# Reviewing minibinder swaps against a ricin B lectin domain protein

The target, a ricin B lectin domain-containing protein from Streptomyces mangrovisoli: MYLRCATAVSAMVLGLVTVPVSSASAASAMYIENVNSGLCLAIGSASKTQGVQAIQWNCESGHAEQQWTYVTDEDTITAIKNVNSGLCLAIGNGTAGNGEKVIQWNCEASANHLEQFWIHGGSTWHWKNVDTSQCMAIGSGSKVKGVGAIQWNCEGESDGTHPEQMWVTANF

The starting 77-residue minibinder: QSAPDRILSRLNREEKKEFIRLFFAYRRALRAQGVVDLEKFFALYDFLVSKGFSDEEIAAAAFGGNMELLREVLRLR

In silico complex, binder last:
């Protein structure tokens, strides 16, 4: 039985074990684009107010209110921080329910605030909330600027049939 | 569905909090050190075993599904 990569072989000889860690720095600012609409997740009016719902808007280079960073630098579970406000995407009050707003809120550094953690993984780029197990979506497949992001039952996770729940990330 | 998602889906709210705390402690130490921190890994492992998760499920979440790596780590205990 042997480790199958060069770094793993060296670690085994020294009694050390390596595993894949987070991808490239999640601290880099990124856009989060809705696959259905082509619009970017944003906080309107560059608000720094807690409780403001995120919306979709025209993707605009240099607009910090449309730029996001991963807080935990994990490839699967993270909080998502707005560059302009410094606040994190959350489901309000941590309650479950289709249609509950995705808002910005004071970033909590502890696991006691599951509503601020999101799972990003798999081939269809869903963002699933850890607290509610629901996916970030733009309702009714809207392509309209200013429409708020909500959570909804996760759909199309295996086949990509619900692009309104799929989000592509890009770096500047 | 990612392996951490499969774990979280089987946990109640308080268990999710403990999993997140242990998983992030494990991952943070791994990033900082470049190698498995055995204390943090075994805290996570023992928690997941106590909740009925198999070694395969744990390896999927912690080692990318590499069961031989998990067996090696278990021998170091």
């Amino acid at each position: 039985m042997y480790l199958r990569c060069a770094t793993a072989v060296s670690a085994m000889v020294l009694g050390l074990v390596t595993v894949p860690v987070s991808s490239a720095s999640a601290a880099s600012a990124m856009y989060i684009e809705n696959v259905n609409s082509g619009l970017c997740l944003a906080i309107g009016s560059a608000s720094k107010t807690q409780g403001v719902q995120a919306i979709q808007w025209n993707c605009e280079s240099g607009h910090a209110e449309q730029q996001w960073t991963y807080v935990t630098d994990e490839d699967t579970i993270t909080a998502i921080k707005n560059v302009n406000s410094g606040l994190c995407l959350a489901i309000g009050n941590g309650t479950a329910g289709n249609g509950e707003k995705v808002i910005q809120w004071n970033c909590e550094a502890s696991a006691n605030h599951l509503e601020q953690f999101w799972i990003h993984g798999g081939s269809t780029w869903h963002w699933k909330n850890v607290d509610t197990s629901q996916c970030m979506a733009i309702g009714s497949g809207s392509k309209v600027k200013g429409v708020g992001a909500i959570q909804w039952n996760c759909e199309g996770e295996s086949d990509g049939t619900h692009p309104e729940q799929m989000w592509v990330t890009a770096n500047f | 569905q990612s392996a951490p998602d499969r774990i979280l889906s089987r946990l109640n709210r308080e268990e999710k909090k403990e999993f997140i705390r242990l998983f992030f402690a494990y991952r943070r130490a791994l990033r900082a050190q470049g190698v498995v921190d055995l204390e943090k890994f075994f805290a996570l492992y023992d928690f997941l075993v106590s909740k009925g998760f198999s070694d395969e499920e744990i390896a999927a979440a912690a080692f990318g599904g590499n069961m031989e790596l998990l067996r090696e780590v278990l021998r170091l205990r």

The binder's first two helices lay across a largely hydrophobic target surface formed by Ile77, Leu114, Phe117, Ile119 and Val130, bordered by the charged Asp73, Glu74, Lys128, Asp131 and Glu157. A binder loop and later residues met the target's loop from Leu16 to Val21.

All structures and outcomes here were computed, and no affinity was measured. Each candidate was built on and compared with the best design so far, called the reference.

## L69V

Leu69, in the binder's fifth helix, rested against target Val17 and Val19. Predicted binding held about level with L69V, and the reference stayed. The shorter valine only grazed those residues, suggesting that close packing here mattered little.

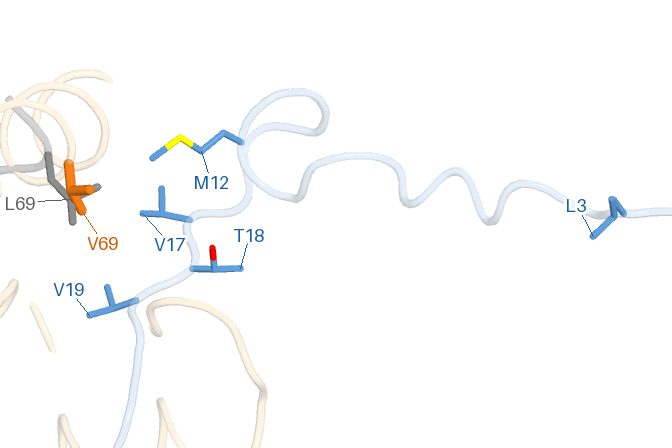
L69V beside target Val17 and Val19, with the old side chain gray, the new one orange and target residues blue. Here and below, any dashes link polar atoms that lie close in one sampled model; the text goes by what most predictions agree on, which may be fewer bonds.

## D5G, K17E and V35I

Binder Asp5 touched target Ile119 and paired with Lys128, close to the like-charged Glu157. Binder Lys17 lay against target Asn112 and Leu114, and binder Val35 against Leu16 and Val17. The predicted verdict was far worse, and the candidate was dropped.

No reliable bound arrangement emerged. Glycine may have loosened the first helix, or the charge reversal may have been unwelcome, but the swaps could not be judged separately.

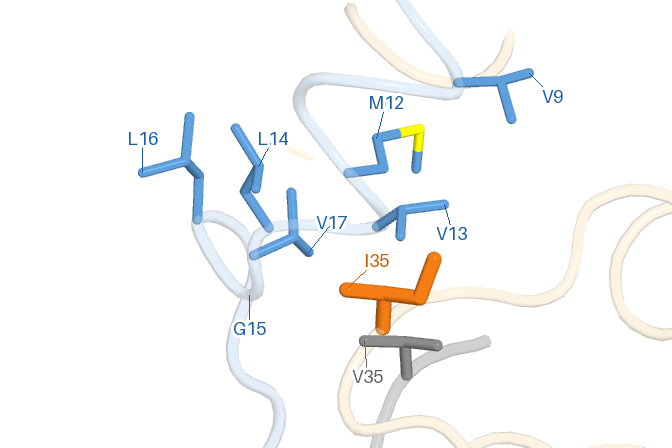
V35I near target Leu16 and Val17.

## S9D

Ser9, in the binder's first helix, had no steady partner. In silico, the S9D variant's affinity improved, making it the reference.

Asp9 formed a salt bridge with target Lys128, the likely source of the gain. Binder Ile20 also picked up target Leu114 and Val130, while binder Lys16 lost Leu114.

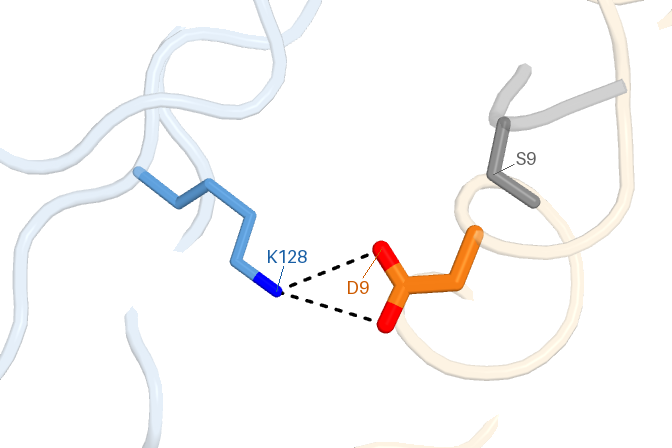
S9D with target Lys128.

## R31V, V35K and V36Y

Binder Arg31 formed a salt bridge with target Glu74. In the following loop, Val35 touched target Leu16 and Val17, while Val36 touched Val17 and Val19 and hydrogen-bonded to Val17, backbone to backbone. These swaps worsened predicted binding and were discarded.

The binder shifted, both polar links disappeared, and the new side chains only brushed the target. Binder Leu30 and Phe63 also lost target Val19. Charge and bulk probably fitted this hydrophobic loop poorly, though the lost salt bridge could also have contributed.

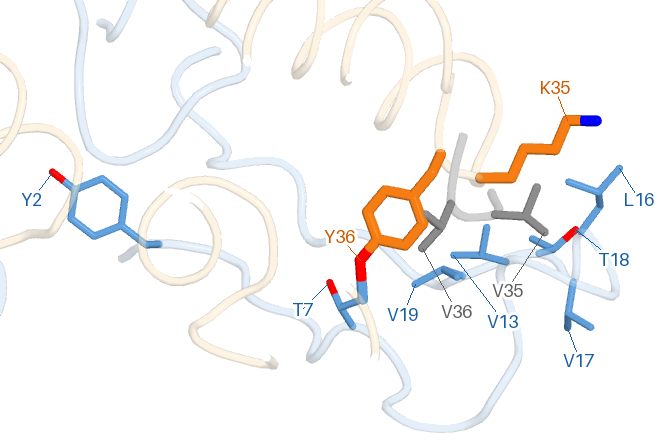
V35K and V36Y near target Leu16, Val17 and Val19.

## L30E and D37Y

Leu30, in the binder's second helix, covered target Val19 and Val21, while binder Asp37 had no lasting contact. In a word, the prediction was worse, so the reference stood.

Neither new residue engaged the target. The binder moved, its Val36 and Val73 losing their packing with target Val17, and its Phe63 losing Val19. A carboxylate facing valines was a plausible cause, although D37Y was not tested alone.

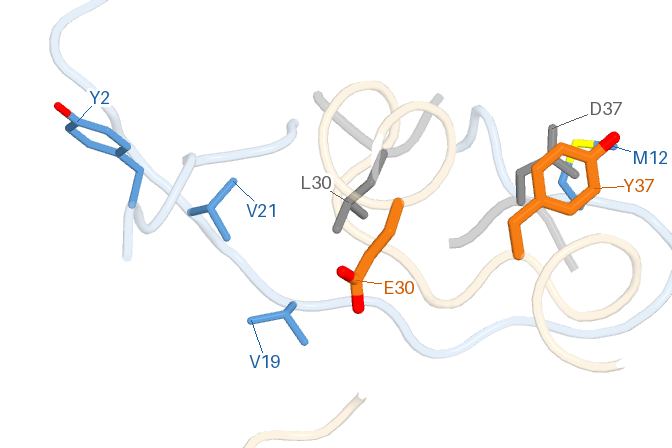
L30E and D37Y with target Val19 and Val21.

## K16R

Lys16, in the binder's second helix, hydrogen-bonded to target Ser133 and the backbone of Val130. Computed affinity declined with K16R, which was not kept. Arginine preserved both the charge and those bonds, so the contacts did not explain the loss.

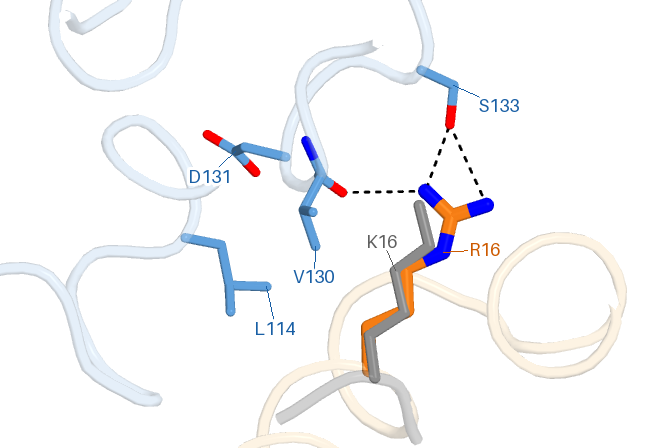
K16R beside target Val130 and Ser133.

## L8A and A61L

Leu8, in the binder's first helix, touched target Val130, while Ala61, in its fourth, had no steady contact. Modelled binding improved, and this candidate became the reference.

The binder repositioned, with Ala8 against target Lys128 and Ser133 and its backbone hydrogen-bonded to Ser133. Leu61 just reached target Ile77, while binder Ile20 lost Ile77 and Val130. The smaller alanine may have let the helix approach more closely, but the credit belonged to the pair.

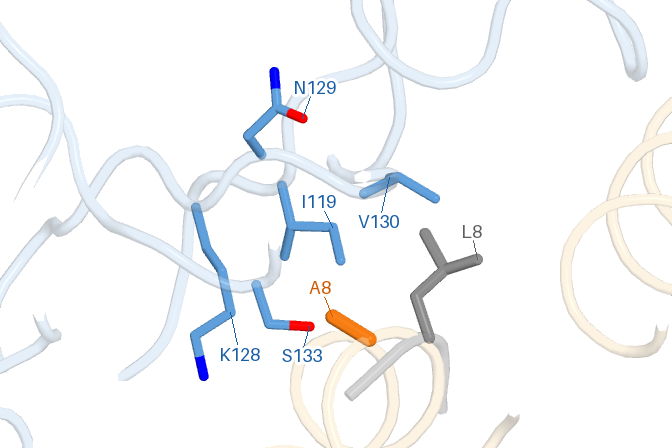
L8A near target Lys128, Val130 and Ser133, with the old binder laid onto the new pose.

## K17D, F19L and E72L

Binder Lys17 contacted target Ala111 and Leu114, binder Phe19 met target Ile77, and binder Glu72 met target Met12. The forecast for this trio was far worse, and it was set aside.

The model could not place the binder with confidence. As with K17E, an acid had replaced a lysine whose long chain could cover hydrophobic surface, but other swaps clouded the inference both times.

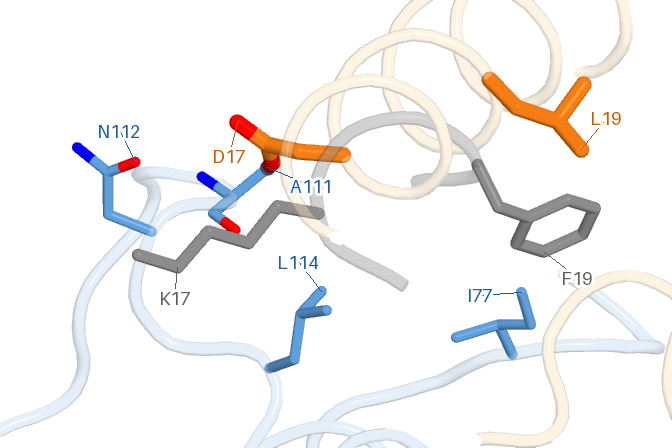
K17D and F19L near target Ile77, Ala111 and Leu114.

## D5S and V35T

Binder Asp5 still paired with target Lys128 near Glu157, and binder Val35 touched target Leu16 and Val17. In silico, affinity rose, and both swaps entered the reference.

Ser5 hydrogen-bonded to both Lys128 and Glu157, while Thr35, shaped much like valine, kept the loop contacts. A neutral hydroxyl plausibly relieved repulsion from Glu157 while binder Asp9 supplied the charge for Lys128, though neither swap was isolated.

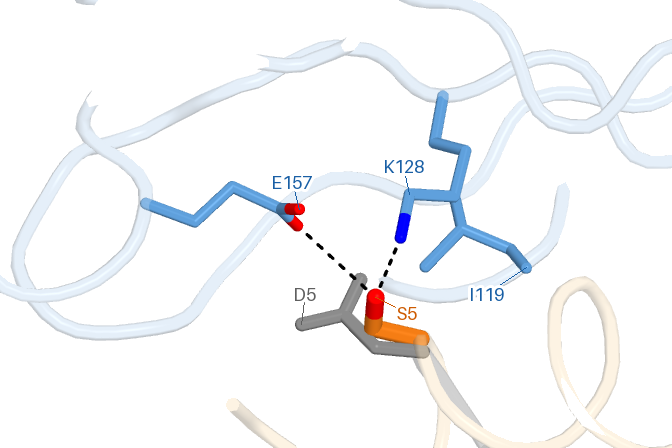
D5S with target Ile119, Lys128 and Glu157.

## S5D, T35V and L69Q

Binder Ser5 linked target Lys128 and Glu157, Thr35 lay against target Leu16 and Val17, and Leu69 skimmed target Val17, Thr18 and Val19. Predicted binding worsened, leaving the reference unchanged.

Asp5 regained its salt bridge but again sat near Glu157, and Val35 touched only Leu16. Gln69 hydrogen-bonded to the backbone of Thr18. Undoing the previous pair may have been enough to cause the decline, so glutamine's own effect remained unclear.

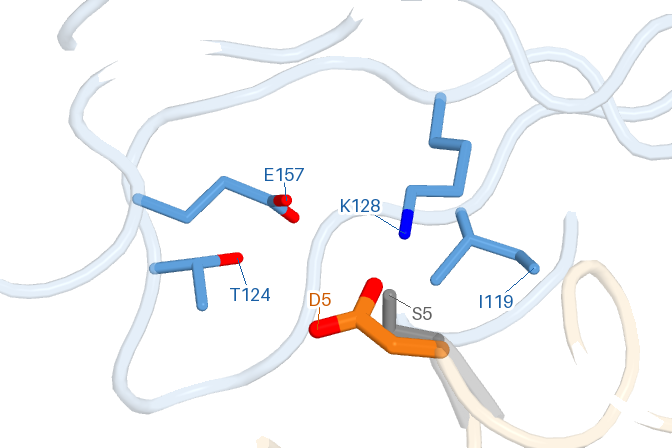
S5D near target Lys128 and Glu157.

## A8L and V73Y

Binder Ala8 sat against target Lys128 and Ser133, with a backbone hydrogen bond to the latter. Binder Val73, in the fifth helix, touched target Val17. The computed result was far worse, and neither swap survived.

Leu8 met target Ile119 and Val130 but gave up the Ser133 bond, and Tyr73 found no steady partner. Both positions seemed to suit small side chains, although their shares of the loss were unknown.

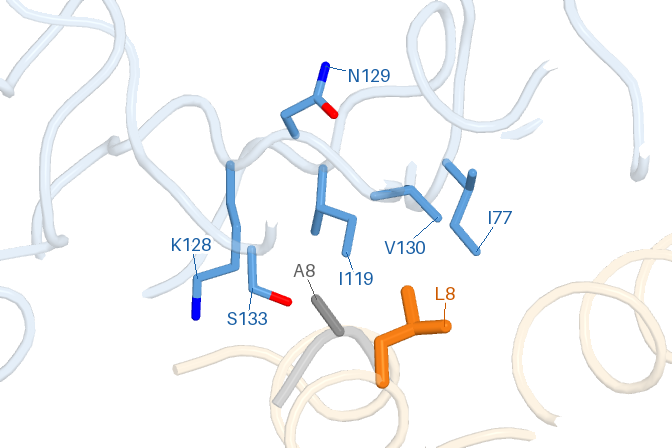
A8L among target Ile119, Lys128, Val130 and Ser133.

## P4L, F24L and L30I

Binder Pro4 lightly touched target Ile77 and Ile119. Binder Phe24 covered target Thr72, Ile77 and Phe117, and binder Leu30 covered Val19 and Val21. Modelled affinity fell sharply, and the reference stayed.

Leu4 made fuller contact with Thr76, Ile77 and Ile119, but Leu24 lost Ile77 and Ile30 merely brushed Val21. The binder shifted, breaking the bonds from its Ser5 to Glu157 and its Ala8 to Ser133. All the replacements were hydrophobic, so shape was the likely problem.

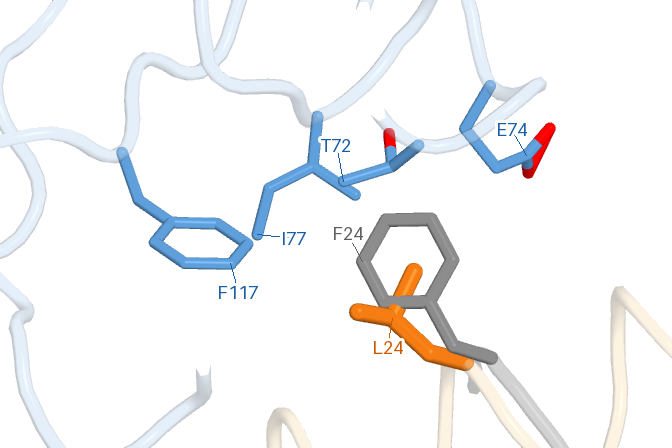
F24L beside target Thr72, Ile77 and Phe117.

## F19W, F23Y and L76Q

In the binder's second helix, Phe19 touched target Ile77, and Phe23 touched Glu74 and Ile77. Leu76, in its fifth, grazed target Val17. Predicted binding improved, and all three swaps were carried forward.

Trp19 and Tyr23 both kept Ile77, while Gln76 lay against target Gly15 and hydrogen-bonded to its backbone. Binder Gln1 gained a hydrogen bond to target Glu157, although binder Ala8 lost some packing. Larger rings and added polar bonds may each have helped.

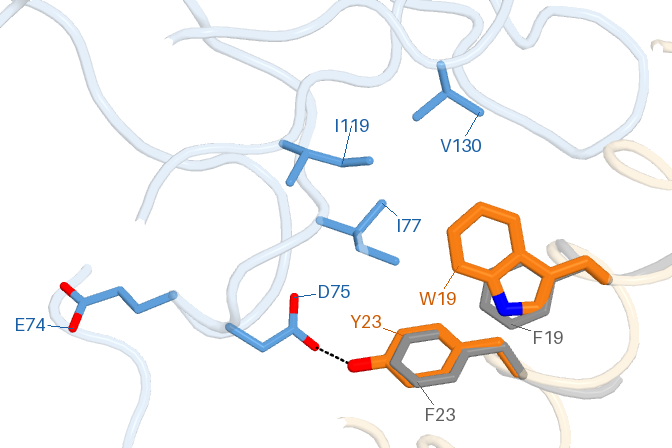
F19W and F23Y near target Glu74 and Ile77.

## K16N and F24R

Binder Lys16 touched target Val130 and hydrogen-bonded to Ser133 and the backbones of Val130 and Asp131. Binder Phe24 still covered target Thr72, Ile77 and Phe117. The prediction came out far worse, and the pair was rejected.

No dependable complex was obtained. Asparagine probably lacked lysine's reach, and arginine brought charge to a hydrophobic patch; either could have been responsible.

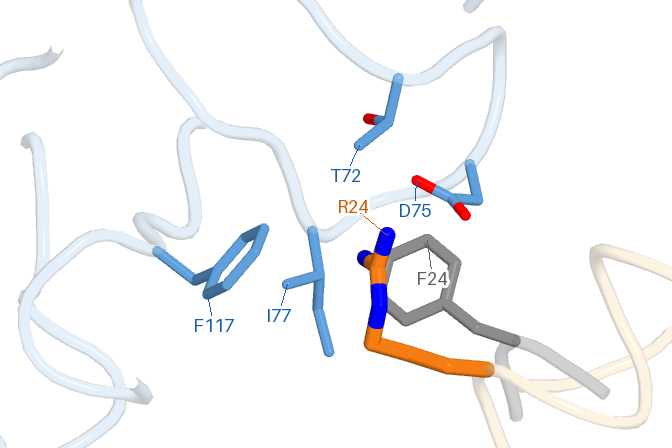
F24R near target Thr72, Ile77 and Phe117.

## R75F

Arg75, in the binder's fifth helix, made no steady target contact. In silico, the R75F variant's affinity was on par with the reference, which was retained. Phenylalanine also found no partner, consistent with a position outside the interface.

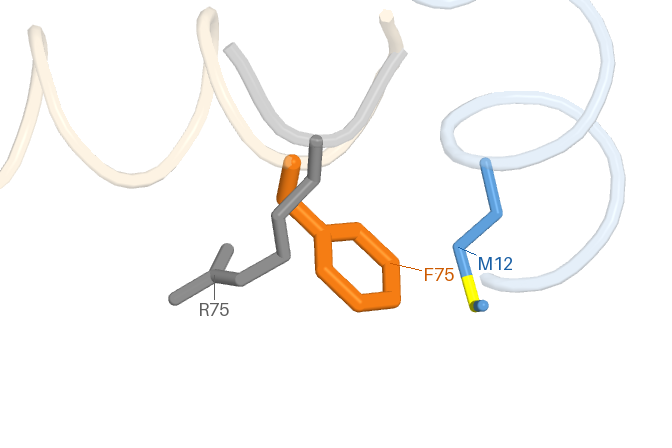
R75F with target Met12.

## What the predictions favored

The best design carried D5S, L8A, S9D, F19W, F23Y, V35T, A61L and L76Q. It was predicted to bind far better than the start, with a confidently modelled interface.

Its sequence: QSAPSRIADRLNREEKKEWIRLYFAYRRALRAQGTVDLEKFFALYDFLVSKGFSDEEIAALAFGGNMELLREVLRQR

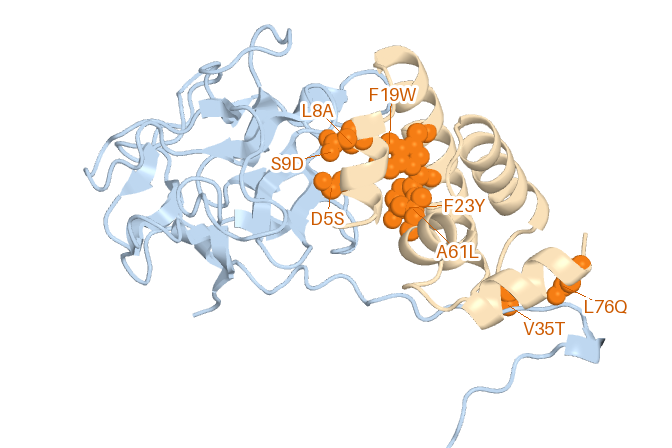
The final complex, with the target pale blue, the binder pale orange and side chains that differ from the start as orange spheres.

At the target's Lys128 and Glu157, the predictions favored aspartate at binder position 9 and neutral serine at 5, with a small alanine at 8 near Ser133. They preferred lysine to arginine at 16, beside target Val130 and Ser133.

Across target Ile77 and Phe117, they favored a hydrophobic face of binder Trp19, Ile20, Tyr23 and Phe24, flanked by Arg13, Arg27 and Arg31 pairing with target aspartates. Along the target's Gly15 to Val21 loop, they favored leucine at binder position 30, compact side chains at 35, 36 and 73, and glutamine at 76. Valine at 69 and phenylalanine at 75 made little difference.

The predictions argued against acids at binder positions 17 and 30, losing the ring at 24, and bulk at 8, 36 or 73. Only the lessons at 9, 16, 69 and 75 came from single swaps, so the rest remained more tentative.